The target is cytochrome b562 from Flavobacterium. Its site is a mostly helical surface that mixes charged, polar and hydrophobic side chains, and the binder is a nanobody.

Target sequence: MKFVKFAVAIVAFLAFQNLQAQSATAKWAPLNEYHELLSKTFHPAEGGNLTPIKNSHDALVQKSEALDVTTMPADLKTSKAVENIAVLQKLTKKLSELITNRAPDVEIMRTFQNVHDVFHRIEESCNHPNR

Starting nanobody: DVQLVESGGGLVQAGGSLRLSCAASGFTFSTSTMYWGRQAPGKGREWVSGISASGSSTAYASSVKGRFTISRDNAKNTLYLQMNNLKPEDTALYYCARFGVVDDGDEYDYWGQGTQVTVSS

Residues are numbered sequentially along each chain, not by an antibody scheme. All structures and changes in binding described here come from computation, and none is a laboratory measurement. Each variant is built on the best design so far, the incumbent, and compared with it.

The first variant, S32D/G105N, has much lower predicted affinity than the start. The binder's Ser32, in CDR1, has no steady contact, while its Gly105, in CDR3, grazes the target's Val87, Lys90 and Leu91. The variant cannot be placed reliably on the target. A side chain at 105 may crowd the helix, but either mutation could be responsible.

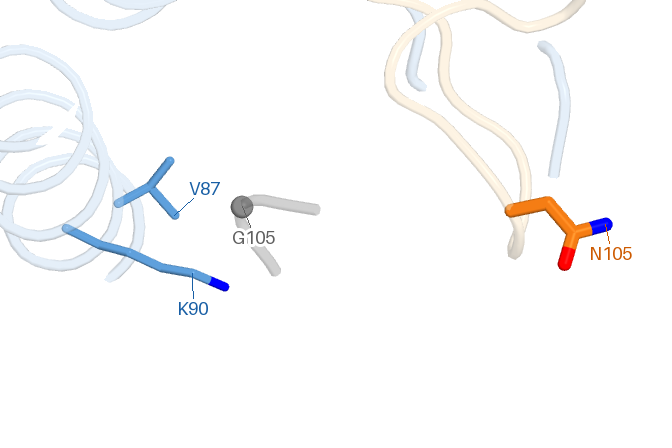
G105N is laid onto the earlier pose, with the old residue gray, the new one orange, and the target's Val87 and Lys90 blue. Dashes in these pictures mark polar contacts in a single prediction; some don't hold up in repeat predictions, and the text doesn't count them.

E107F, in CDR3, is expected to hurt badly. The binder's Glu107 lies against the target's Leu91, forms a salt bridge with Lys94, and hydrogen-bonds to Thr111 and Asn114. Phenylalanine can make none of these polar interactions, which probably explains why no dependable pose emerges.

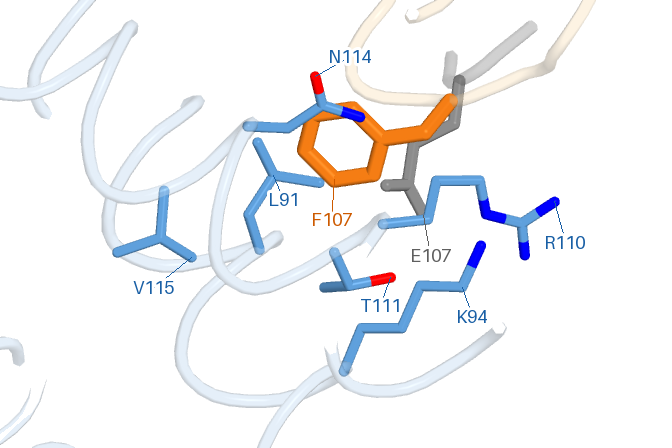
E107F is overlaid on the earlier pose among the target's Leu91, Lys94, Arg110, Thr111 and Asn114.

With Y35L/T58Y, predicted affinity is higher, and this variant becomes the incumbent. In CDR1, Tyr35 hydrogen-bonds to the target's Gln113, whereas Leu35 has no lasting contact. In CDR2, Tyr58 only brushes the target's Glu46, much as threonine does. The binder's Phe99 gains contact with Gln113 and Asn114, and its Glu107 with Arg110, though its Trp111 leaves the target's Val106. The smaller leucine may let CDR3 settle closer, but neither mutation is tested alone.

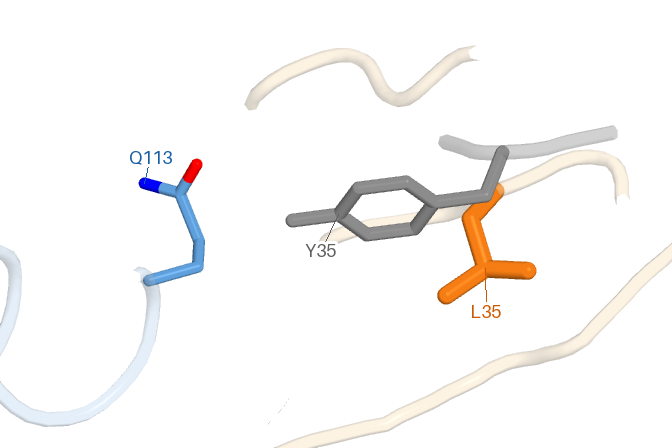
Y35L is shown beside the target's Gln113.

E107N lowers predicted affinity sharply. In the incumbent, the binder's Glu107 pairs with the target's Arg110 as well as Lys94. Asparagine is polar but shorter and neutral, and the variant finds no trustworthy pose, suggesting that charge, reach or both matter here.

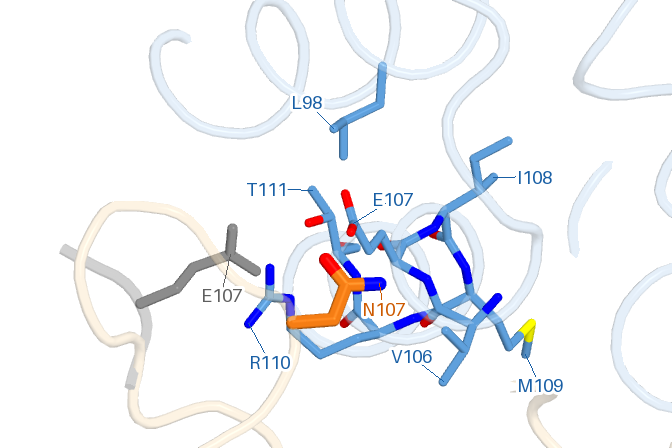
E107N is superimposed on the earlier pose, with target residues including Met109, Arg110 and Thr111.

A59N, in CDR2, is expected to help and is carried forward. Like alanine, Asn59 rests against the target's Glu46, but its amide also hydrogen-bonds to the target's Gln113. That new bond plausibly outweighs the one lost between the binder's Ser57 and Glu46.

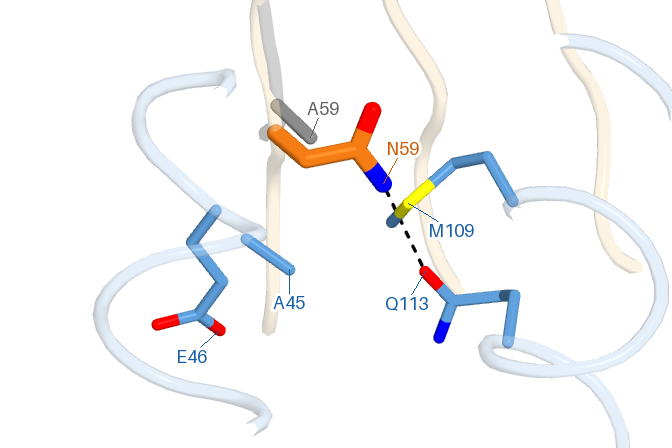
A59N appears with the target's Ala45, Glu46, Met109 and Gln113.

For D106W, in CDR3, predicted affinity is far lower. The binder's Asp106 forms a salt bridge with the target's Lys90, and with tryptophan the placement becomes uncertain. The lost charge, the bulky ring or both could be the cause.

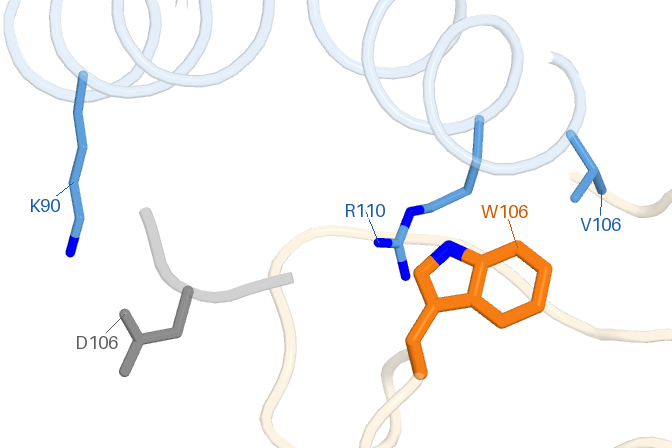
D106W is laid onto the earlier pose, with the target's Lys90, Val106 and Arg110.

V101G, also in CDR3, is expected to hurt severely. The binder's Val101 sits against the target's Leu91, and the glycine variant has no convincing pose. Removing the side chain likely costs a hydrophobic contact and may also loosen the loop.

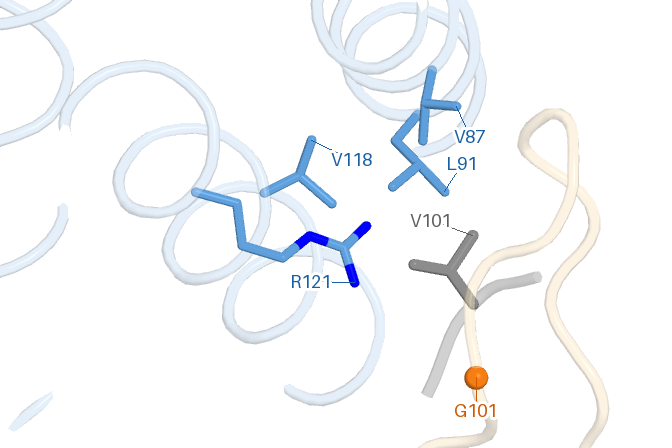
V101G is shown with the target's Val87, Leu91, Val118 and Arg121.

E107W/D109K brings a large drop in predicted affinity. Both original CDR3 acids form salt bridges with the target's Arg110, and the one at 107 also pairs with Lys94. The variant, which cannot be positioned with confidence, removes these acids and puts a positive charge where it could repel the arginine. The pair does not reveal each mutation's share.

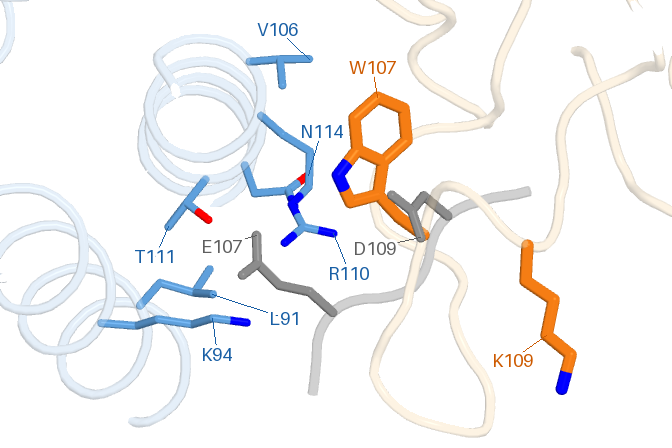
E107W/D109K is overlaid on the earlier pose near the target's Leu91, Lys94, Val106, Arg110, Thr111 and Asn114.

F99P, in CDR3, leaves predicted affinity much lower. The binder's Phe99 covers the target's Arg110, Gln113 and Asn114, which proline scarcely reaches. The pose shifts: the binder's Asn59 moves from the target's Glu46 to its Asp105 and Val106, and the binder's Thr33 and Trp47 lose Asp117 and Met109, respectively. The ring seems to hold the nanobody in register, although proline may also distort the backbone.

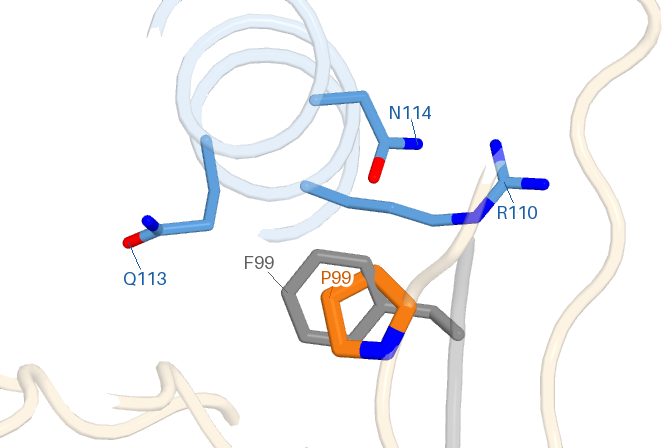
F99P is drawn with the target's Arg110, Gln113 and Asn114.

D109A is expected to hurt greatly. Alanine cannot keep the salt bridge from the binder's Asp109 to the target's Arg110, and no reliable complex results. Because the binder's Glu107 is unchanged, this variant suggests that Asp109 matters in its own right.

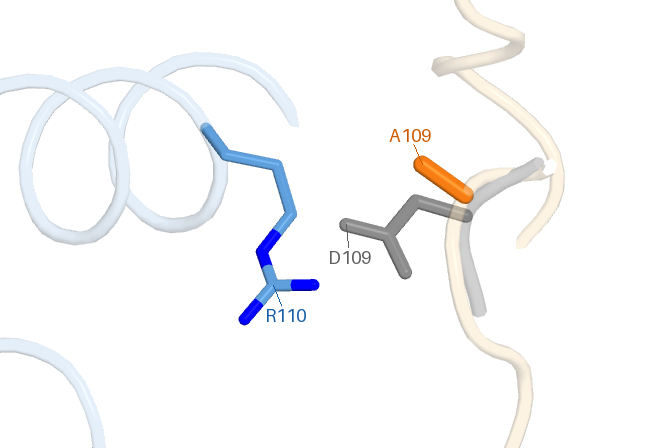
D109A is set onto the earlier pose beside the target's Arg110.

Predicted affinity falls steeply with N59Y/E107V. The binder gives up both the amide that bonds to the target's Gln113 and the carboxylate that engages Lys94 and Arg110, and its pose is left in doubt. Earlier results at 107 suggest that valine could account for the fall, so little can be concluded about Tyr59.

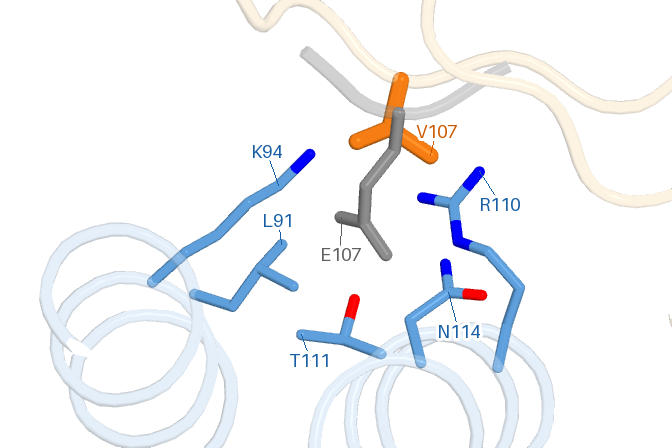
E107V is superimposed on the earlier pose among the target's Leu91, Lys94, Arg110, Thr111 and Asn114.

G105D gives far lower predicted affinity. An acid near the target's Lys90 might look attractive, yet replacing the binder's lightly touching Gly105 yields no credible pose. Taken with the variant containing G105N, this suggests that the loop needs glycine's small size or backbone freedom.

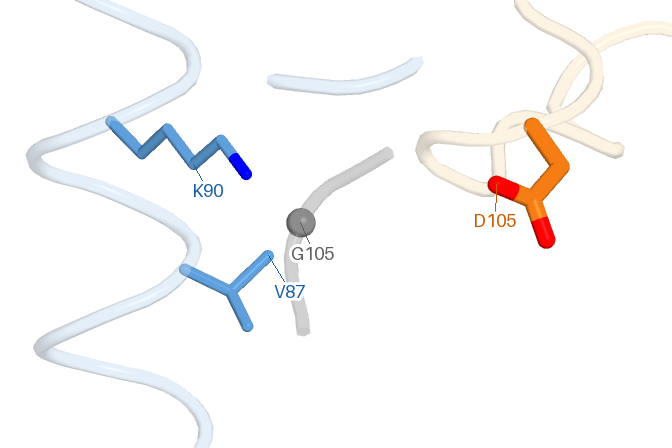
G105D is laid onto the earlier pose next to the target's Val87 and Lys90.

E107R is expected to hurt a great deal. It reverses the charge of the binder residue that pairs with the target's Lys94 and Arg110, and the nanobody has no well-defined placement. Repulsion may contribute, but neutral replacements also fare poorly, so the missing carboxylate is the simplest shared explanation.

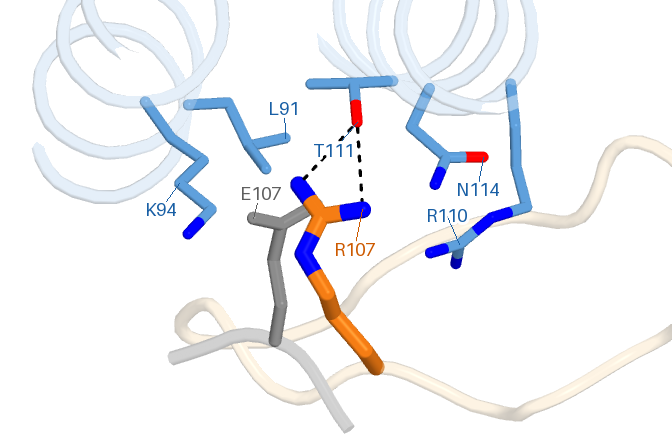
E107R is shown with the target's Leu91, Lys94, Arg110, Thr111 and Asn114.

Y58R/V101I leaves predicted affinity about the same, so the incumbent stays. The binder's Arg58, like tyrosine, only skims the target's Glu46. Its Ile101 keeps contact with the target's Leu91 and also reaches Asn114, Val118 and Arg121, but neighbouring Gly100 loses its backbone hydrogen bond to Asn114. The gains and the loss may cancel.

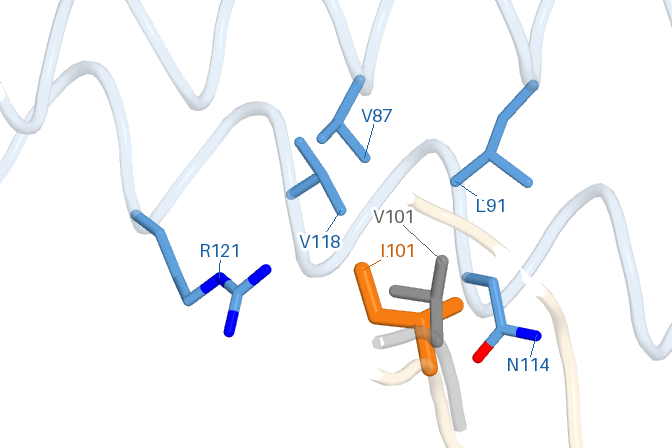
V101I appears among the target's Val87, Leu91, Asn114, Val118 and Arg121.

With T33S, in CDR1, predicted affinity is higher, and the mutation is kept. Serine drops a methyl group while preserving threonine's hydrogen bond to the target's Asp117, so the local contacts do not explain the gain. Elsewhere, the binder's Asp103 no longer lies close to the target's Glu83, which may ease repulsion between the acids.

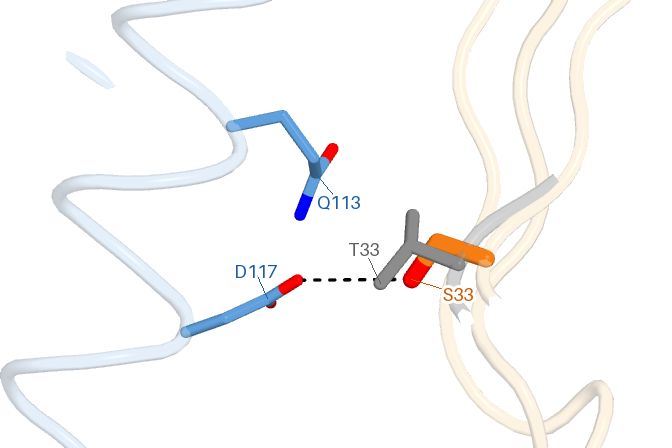
T33S is shown with the target's Gln113 and Asp117.

The best design overall is T33S/Y35L/T58Y/A59N, with a confidently modelled interface and much higher predicted affinity than the start.

Final nanobody: DVQLVESGGGLVQAGGSLRLSCAASGFTFSTSSMLWGRQAPGKGREWVSGISASGSSYNYASSVKGRFTISRDNAKNTLYLQMNNLKPEDTALYYCARFGVVDDGDEYDYWGQGTQVTVSS

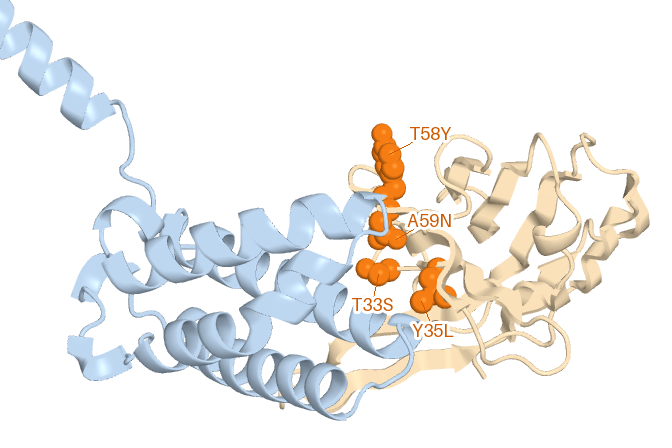
The final complex shows the target in pale blue and the binder in pale orange, with the side chains changed by T33S/Y35L/T58Y/A59N as orange spheres.

Against this target, the predictions favor an acidic CDR3 facing the basic helical surface. The binder's Asp106 pairs with the target's Lys90, its Glu107 with Lys94 and Arg110, and its Asp109 with Arg110. The same loop does best with phenylalanine at 99, a branched hydrophobic side chain at 101 and glycine at 105.

Outside CDR3, they favor small polar side chains on the binder: serine at 33 for the target's Asp117, and asparagine at 59 for its Gln113. The binder's Leu35 and Tyr58 are supported only as a pair. Its framework residues Trp47, Tyr60 and Trp111 also meet the target, but are untested. The changes to avoid, by these predictions, are neutralizing or reversing the acids at 106, 107 and 109, stripping the hydrophobic bulk from 99 or 101, and adding a side chain at 105.